Mutating a minibinder against a putative glutamate formimidoyltransferase

The target is a putative glutamate formimidoyltransferase (formimidoyltetrahydrofolate cyclodeaminase) from fabids, possibly a single domain of it.

Target sequence: MDYNTACKDKKKKTIDQSMLLCCKLFISESRNLAVLDAIERAARLDPESVIVNKFEDRAYNRVRYTIVSYVLHDSTGSAIYSPLHQTVLAMAEAAFGAINLEQHSGAHPRLGVVDDIVFHPLARASLDEAAWLAKAVAVDIGNKFQGCSSISICCSTPYRQGS

Starting binder: MITEEELKKQFKKVFPNEDKISFKYSLGMYDEDGNPFDKAFSEEFIKRLDKFVKLVIEYLKEQKEEFEKKKKKN

Co-folded model of the target and the binder:
């Protein structure tokens, strides 16, 4: 029995902001500092999300951000809110905005700068909350970036927290 | 006051292999032995994770308070 499963009950519990989710945001750019700065500034627009890791893979010109925030539930136990939702959207918007401005001079527009958006539990949360958030973000990405069919949005726990 | 850099350092202590495995293991986190995050956790790992979670919560609370103070002054 894993840590999160043993602590979770389908019944109502005290609201606890220690239920944390991660997002791994995959960017196909590691050399253009203006683009990366725009993405990181967008992440800081919401004080309730934080970048806790930036993995630079310069050989393949890509960066992976790990962003953390909490998830809240209503009195029935349904997930209703996480700051990660708007933070990840803002980072994606910044990436597209910054990369498209640099390519304005006649180069082929680069719409694939955001490759993957992956949500997963970090602490006291489950795959259910990650899936809820991934679905919510996927809807908004589809609405805001209707020409960007290359973005893969999912939830994943390629590992089980103690299960 | 907890800083973003301090959180990044503490994240690495909990997940020391996050950046060492490779980009292609991009979906998860890796324990101190380099295994995918699907193994039973040691008591020591649970302690480090709990400590990091408390630091994250305190950091986010501090940032929200700072943000609201700046918003009101402007």
């Amino acid at each position: 029995m894993d840590y999160n499963t043993a602590c979770k009950d389908k019944k109502k519990k005290t609201i606890d902001q220690s239920m944390l989710l991660c997002c791994k945001l995959f960017i196909s750019e590691s050399r253009n500092l203006a683009v990366l700065d725009a993405i990181e500034r967008a992440a800081r627009l919401d004080p309730e999300s934080v970048i806790v890791n930036k993995f630079e893979d310069r050989a393949y010109n890509r960066v992976r951000y790990t962003i953390v925030s909490y998830v809240l539930h209503d009195s029935t136990g349904s997930a209703i809110y996480s700051p990660l939702h708007q933070t990840v959207l803002a980072m994606a918007e910044a990436a597209f905005g910054a990369i498209n401005l640099e390519q304005h001079s006649g180069a082929h527009p680069r719409l694939g700068v955001v490759d993957d958006i992956v949500f997963h539990p970090l602490a006291r949360a489950s795959l259910d909350e990650a899936a809820w958030l991934a679905k919510a973000v996927a809807v908004d990405i589809g609405n805001k970036f209707q020409g960007c069919s290359s973005i893969s949005i999912c939830c994943s726990t390629p590992y089980r927290q103690g299960s | 006051m907890i800083t973003e850099e301090e959180l990044k350092k503490q994240f690495k202590k909990v997940f020391p292999n996050e950046d060492k495995i490779s980009f292609k293991y991009s979906l998860g986190m890796y324990d101190e032995d380099g295994n995918p995050f699907d193994k039973a956790f040691s008591e020591e790992f649970i302690k480090r994770l709990d400590k990091f979670v408390k630091l994250v919560i305190e950091y986010l609370k501090e940032q929200k308070e700072e943000f609201e103070k700046k918003k009101k002054k402007n």

All structures and mutation effects described here are inferred from computer predictions, not measured.

1. How does E4T/F11G, in the binder's first helix, compare with the starting design? Result: It is disfavored by the calculation, so the start remains the current lead. Thr4 loses the salt bridge to target Arg44. Glycine removes the ring that lay against target Val52, Asn53 and Thr66, and the binder shifts, with its Phe15 leaving target Leu122 to take that place.

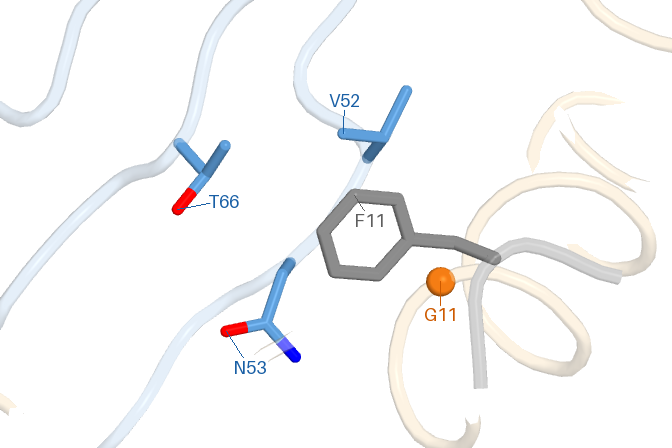
F11G near target Val52, Asn53 and Thr66, with the old side chain gray, the new one orange and target residues blue. In every panel, a dashed line is a polar contact in that particular model; a bond that most other predictions lack is treated as absent in the text.

2. What does D38N/K39R do in the binder's long loop? Result: Predicted affinity is about the same, and the current lead stays. Asp38 rested against target Arg160 and Lys39 only grazed it. Neither replacement makes a lasting contact, suggesting that the original pair contributes little.

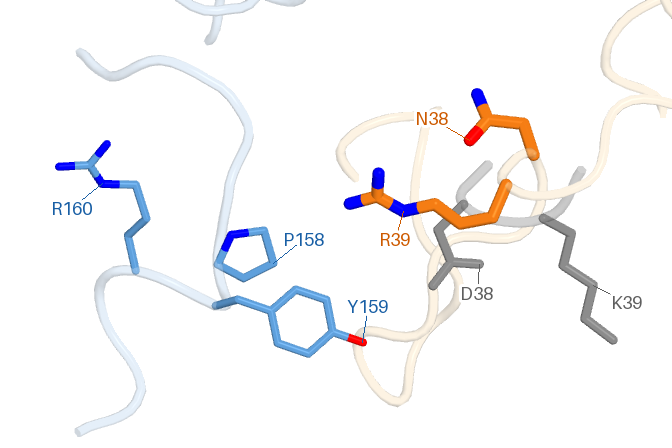
D38N/K39R near target Pro158, Tyr159 and Arg160.

3. What happens with E4Q/K39V/L60F? Result: This mutant is expected to enhance affinity and becomes the current lead. Gln4 trades the salt bridge for packing on target Val50 and a hydrogen bond to the Ile51 backbone. Val39 meets target Tyr159. In the second helix, Phe60 keeps leucine's contacts with target Glu48, Ser49 and Val50, while its larger ring also reaches Ser69 and Tyr70. Any of the three could contribute.

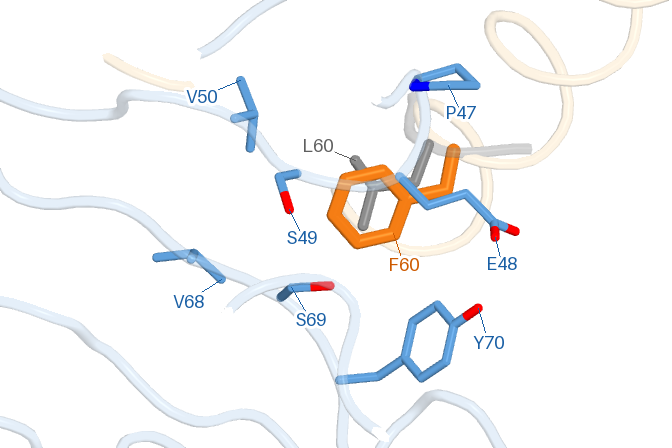
L60F near target Glu48, Val50, Ser69 and Tyr70.

4. How does the acidic pair D19E/F67D fare? Result: The calculation strongly disfavors it, and it is dropped. The longer Glu19 still touches target Phe55 but loses aspartate's bonds to Asn53 and Arg64. Asp67 gives up the ring's packing on target Pro47, and the binder shifts. Both a misplaced carboxylate and lost nonpolar contact are plausible causes.

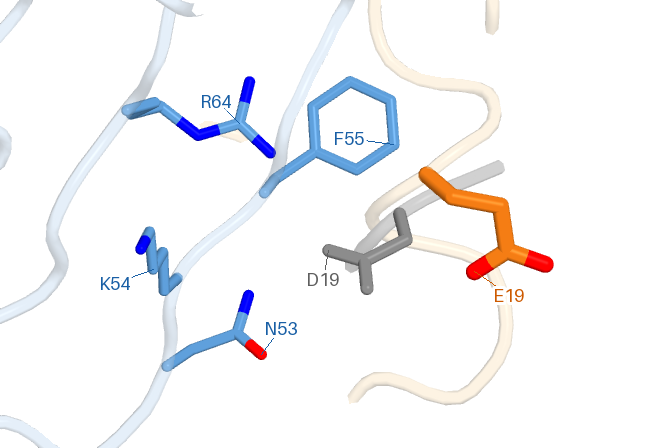
D19E near target Asn53, Phe55 and Arg64.

5. What is the effect of I21E/F23L in the loop? Result: The calculation is roughly neutral, leaving the current lead in place. Phe23 lay among target Phe26, Phe55, Asp57 and Arg62 to Arg64, whereas Leu23 only brushes the surface. A backbone hydrogen bond from Glu21 to target Arg64 and a salt bridge from binder Lys24 to target Asp116 may compensate.

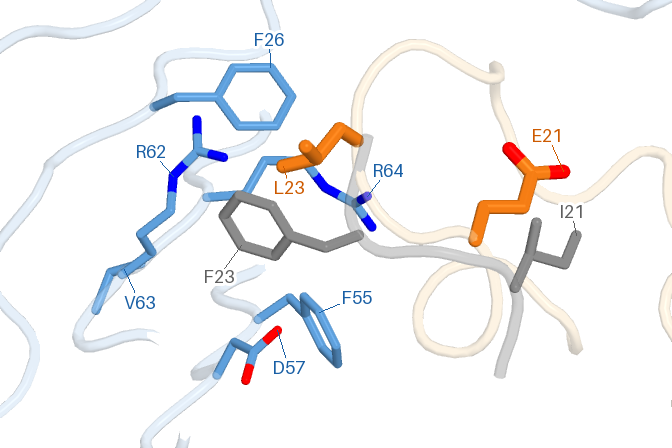
I21E/F23L near target Phe26, Phe55, Arg62 and Arg64.

6. Does F41W/F67M change the prediction? Result: Expected affinity hardly moves, and neither mutation is kept. Trp41 loses phenylalanine's contact with target Tyr3. Met67 still rests on target Pro47, so a flexible nonpolar side chain seems able to replace the ring there.

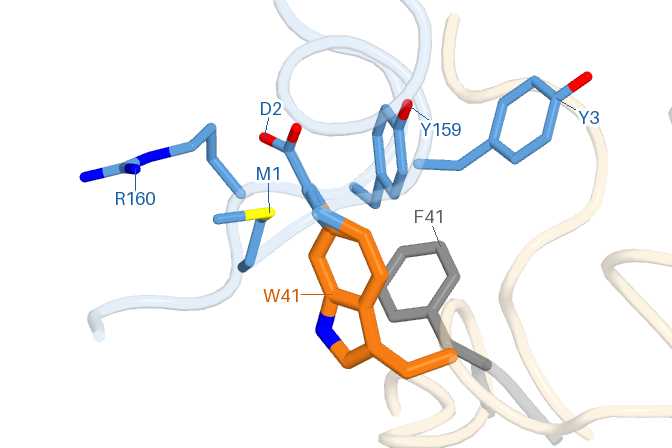
F41W near target Tyr3, Tyr159 and Arg160.

7. What about D38I/L49Y/K64Q? Result: A large reduction in affinity is expected, so the current lead stands. Ile38 loses contact with target Gly162, and Gln64, like the lysine, only skims the target. Tyr49 packs on target Leu122 and hydrogen-bonds to its backbone, but the binder moves, breaking its Gln4 bond to target Ile51 and its Glu18 bond to target Thr66. The bulkier tyrosine may fit only at the expense of other contacts.

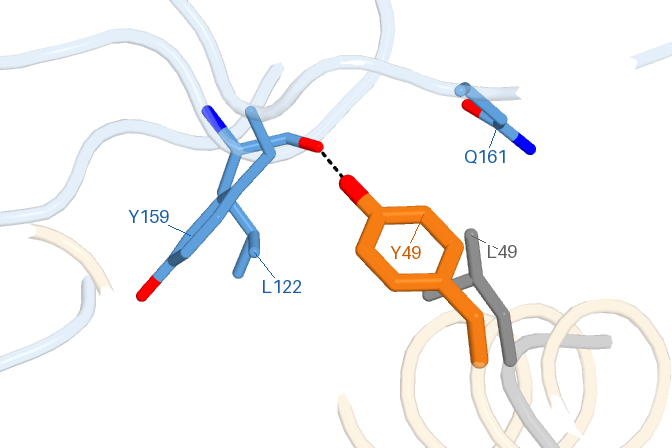
L49Y near target Leu122, Tyr159 and Gln161, with the old binder laid onto the new pose.

8. How does the loop respond to D38E/A40E? Result: The mutant is favored by the calculation and takes over as the current lead. Glu38, one carbon longer than aspartate, forms a salt bridge with target Arg160. Glu40 has no stable partner in this model, though its charge may suit the nearby arginine. Binder Met29 also gains packing on target Lys24 and His120.

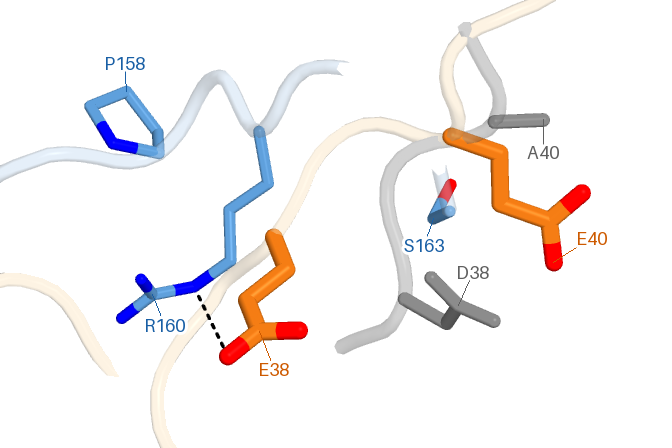
D38E/A40E near target Pro158, Arg160 and Ser163, with the old binder laid onto the new pose.

9. What follows from K12M/F23Y? Result: It is expected to reduce affinity and is set aside. Met12 only grazes target Asn53. Tyr23 keeps target Phe26 and Arg62 and reaches Asp115, but loses Phe55, Asp57, Val63 and Arg64. The hydroxyl may displace the ring, although Leu23 lost more contact in mutant 5 without an overall penalty, so lost packing alone is an incomplete explanation.

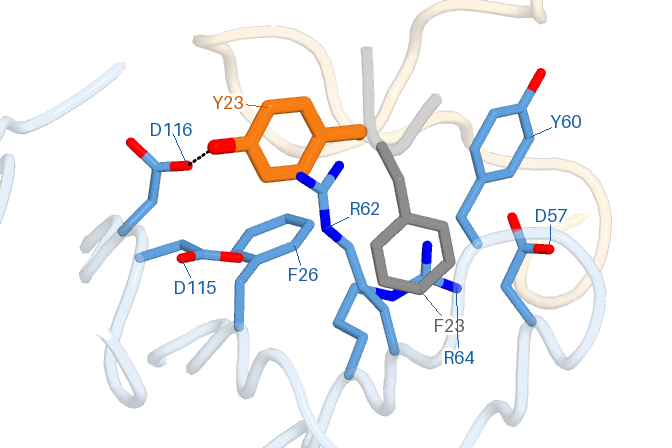
F23Y near target Phe26, Arg62, Arg64 and Asp115.

10. What comes of replacing two loop phenylalanines with F37Y/F41I? Result: The calculation favors this mutant, making it the current lead. Tyr37 settles against target Pro158, which phenylalanine hardly reached. Ile41 packs on target Tyr159, where Phe41 lay on Gln161. Proline and tyrosine both offer nonpolar ring faces, so the pair probably seats the loop better.

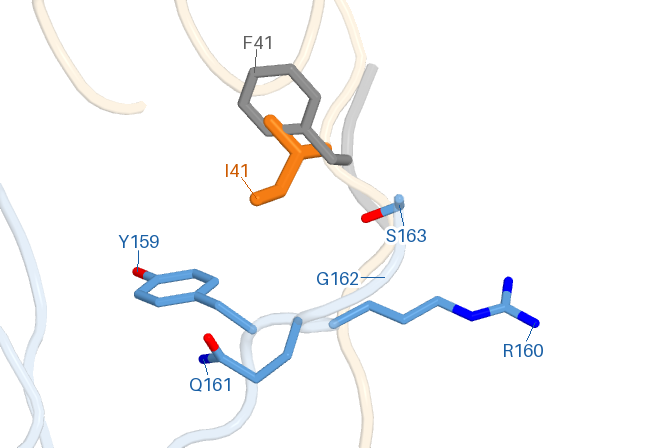
F41I near target Tyr159, Arg160 and Gln161.

11. How does K8Y/Y37E/I41W compare? Result: It is heavily disfavored by the calculation and not carried forward. Tyr8 extends lysine's contact with target Val52 to Ile51 and Asn53, and Trp41 covers target Tyr159 and Gln161. However, Glu37 leaves target Pro158, binder Glu38 loses its salt bridge to target Arg160, and binder Val39 loses a backbone hydrogen bond to target Pro158. The loosened loop seems to outweigh the added aromatic contact.

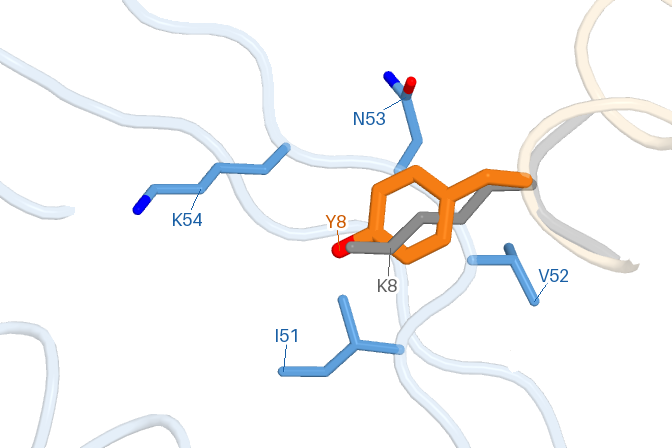
K8Y near target Ile51, Val52 and Asn53.

12. What does F15R/Y37F do? Result: Predicted affinity falls steeply, and the current lead is retained. No reliable binding arrangement emerges, so new contacts cannot be read. Phe15 lay on target Leu122 and Tyr37 on target Pro158. Earlier leads tolerated Phe37, which casts more suspicion on placing a charged arginine by the leucine.

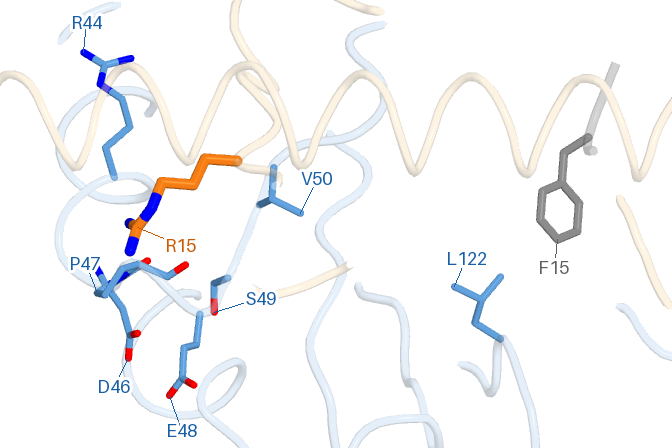
F15R near target Val50 and Leu122, with the mutant laid onto the earlier design's pose.

13. What is the outcome of Y25H/D50Y/F60S? Result: The calculation disfavors it sharply, and it is discarded. The binder's placement becomes uncertain. Tyr25 and Asp50 had only glancing contact with target Asp116 and Arg124, respectively, while Phe60 spanned target Glu48 to Val50, Ser69 and Tyr70. Shrinking that ring to a small polar serine is the likeliest cause.

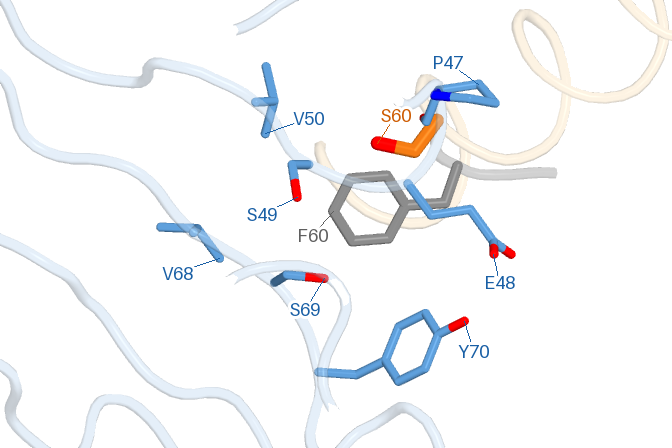
F60S near target Glu48, Val50 and Tyr70, with the mutant laid onto the earlier design's pose.

14. How does F11L/E38L, with leucine at both sites, fare? Result: It is expected to reduce affinity greatly, and the current lead holds. The prediction finds no convincing complex. Leucine may not fill the space Phe11 occupied on target Val52, Asn53 and Thr66, and it cannot replace Glu38's salt bridge to target Arg160.

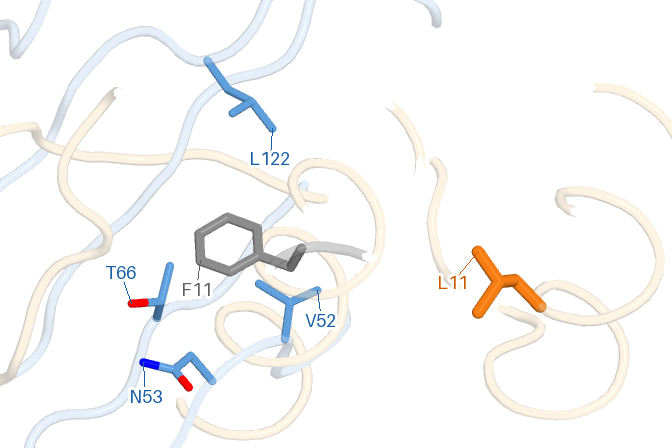
F11L near target Val52, Asn53 and Thr66, with the mutant laid onto the earlier design's pose.

15. What happens with F11E/S22I? Result: This mutant is strongly disfavored by the calculation and is not kept. Its position on the target is also unreliable. Ser22 only brushed target Phe26 and Arg64, whereas Glu11 would put a charge where a ring covered target Val52. Glycine, leucine and glutamate at position 11 all accompany losses, suggesting a need for the ring, though none is tested alone.

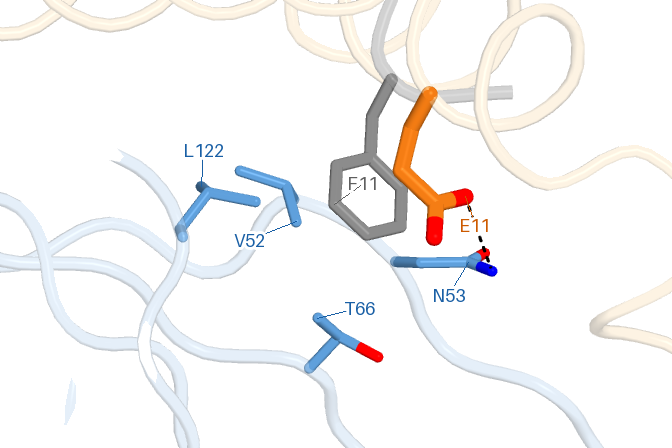
F11E near target Val52, Asn53 and Thr66.

16. What is predicted for M29V/F60Y? Result: Affinity is expected to decline, so the current lead remains. The shorter Val29 keeps target Lys24 and Val118 but misses His120 and Pro158. Tyr60 hydrogen-bonds to the target Val68 backbone and keeps Glu48 and Tyr70, yet loses Ser49, Val50 and Ser69. The new bond apparently does not repay the packing lost at the two sites.

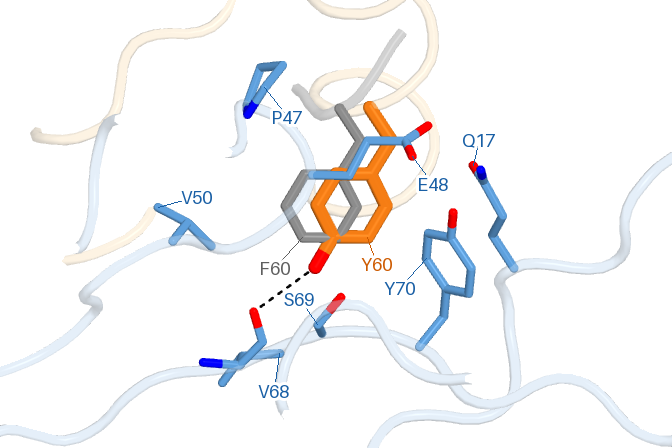
F60Y near target Glu48, Val50, Val68 and Tyr70.

17. What does E18M/D50E bring? Result: The calculation disfavors it, and both mutations are dropped. Glu18 formed a salt bridge with target Lys24 and hydrogen bonds with Asn53 and Thr66. Met18 retains only the backbone bond to target Arg64. Glu50 gains a salt bridge to target Arg124, which seems too little to replace that polar network.

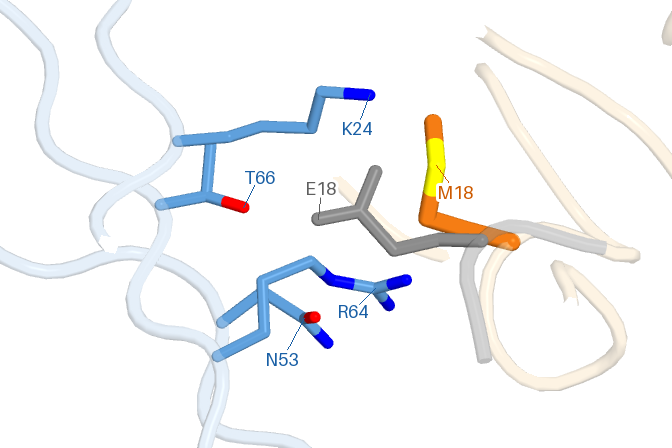
E18M near target Lys24, Asn53, Arg64 and Thr66.

18. How does S26N/K64Y compare? Result: Predicted affinity is essentially unchanged, as is the current lead. Asn26 loses serine's hydrogen bonds to target Asp116 and Ser152, and Tyr64 loses lysine's salt bridge to target Glu48. Nothing obvious replaces them, so these bonds may contribute little.

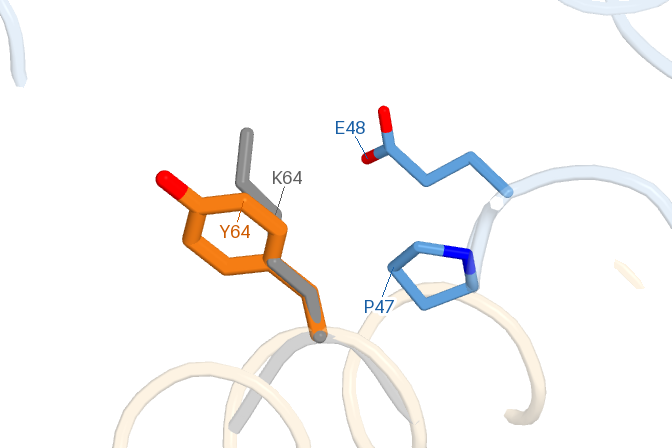
K64Y near target Pro47 and Glu48.

19. What does I41F/F60L, restoring two starting residues, do? Result: It is expected to reduce affinity and is not adopted. Phe41 sits on target Arg160 and Gln161 instead of Tyr159, and Leu60 falls short of target Ser69 and Tyr70. The binder shifts, pulling its Met29 and Tyr37 off target Pro158. This supports the Ile41 and Phe60 pair without separating their effects.

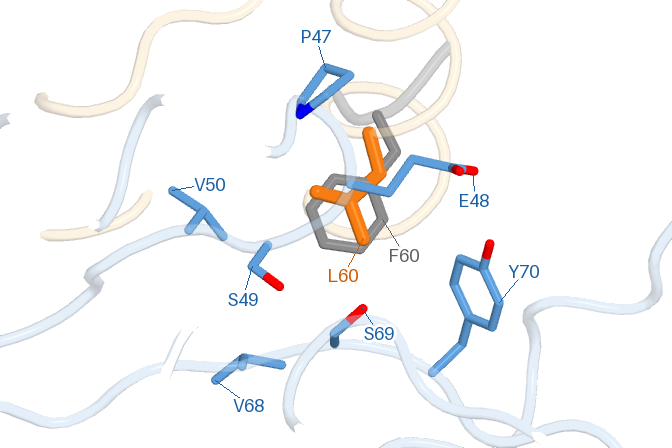
F60L near target Val50, Ser69 and Tyr70.

The best design overall is mutant 10, which carries E4Q/F37Y/D38E/K39V/A40E/F41I/L60F. The calculation favors it far above the start and models its interface with confidence.

Final binder: MITQEELKKQFKKVFPNEDKISFKYSLGMYDEDGNPYEVEISEEFIKRLDKFVKLVIEYFKEQKEEFEKKKKKN

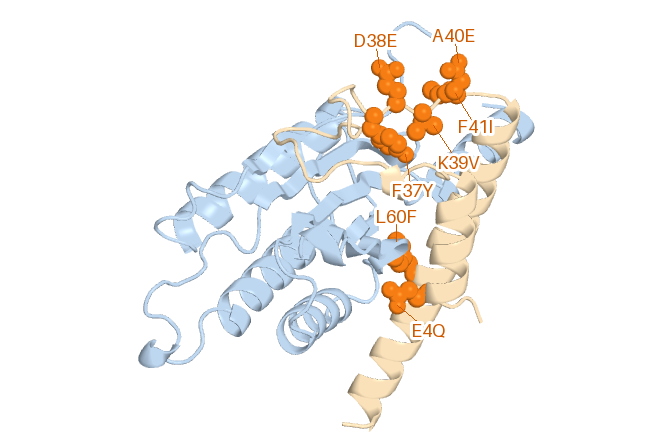
The final complex, with the target pale blue, the binder pale orange and side chains that differ from the start as orange spheres.

The predictions favor nonpolar side chains over the target's strands: binder Phe11 on target Val52, Phe15 on Leu122, and Phe60 reaching from Val50 to Tyr70. They also favor acidic binder residues at 18 and 19, bonding around target Lys24, Asn53 and Thr66. Against the target's Pro158 to Arg160 loop, the preferred binder has Tyr37 on the proline, Val39 and Ile41 on the tyrosine, and Glu38 and Glu40 both paired with the arginine in the final model.

Binder positions 26 and 64 look more tolerant, and position 67 accepts methionine. The predictions argue against shrinking the rings at 11 and 60, putting charge at 11, 15, 37 or 67, making 18 or 38 nonpolar, and adding a hydroxyl to Phe23 or Phe60. Since every mutant combines mutations, these preferences remain inferences for any single position.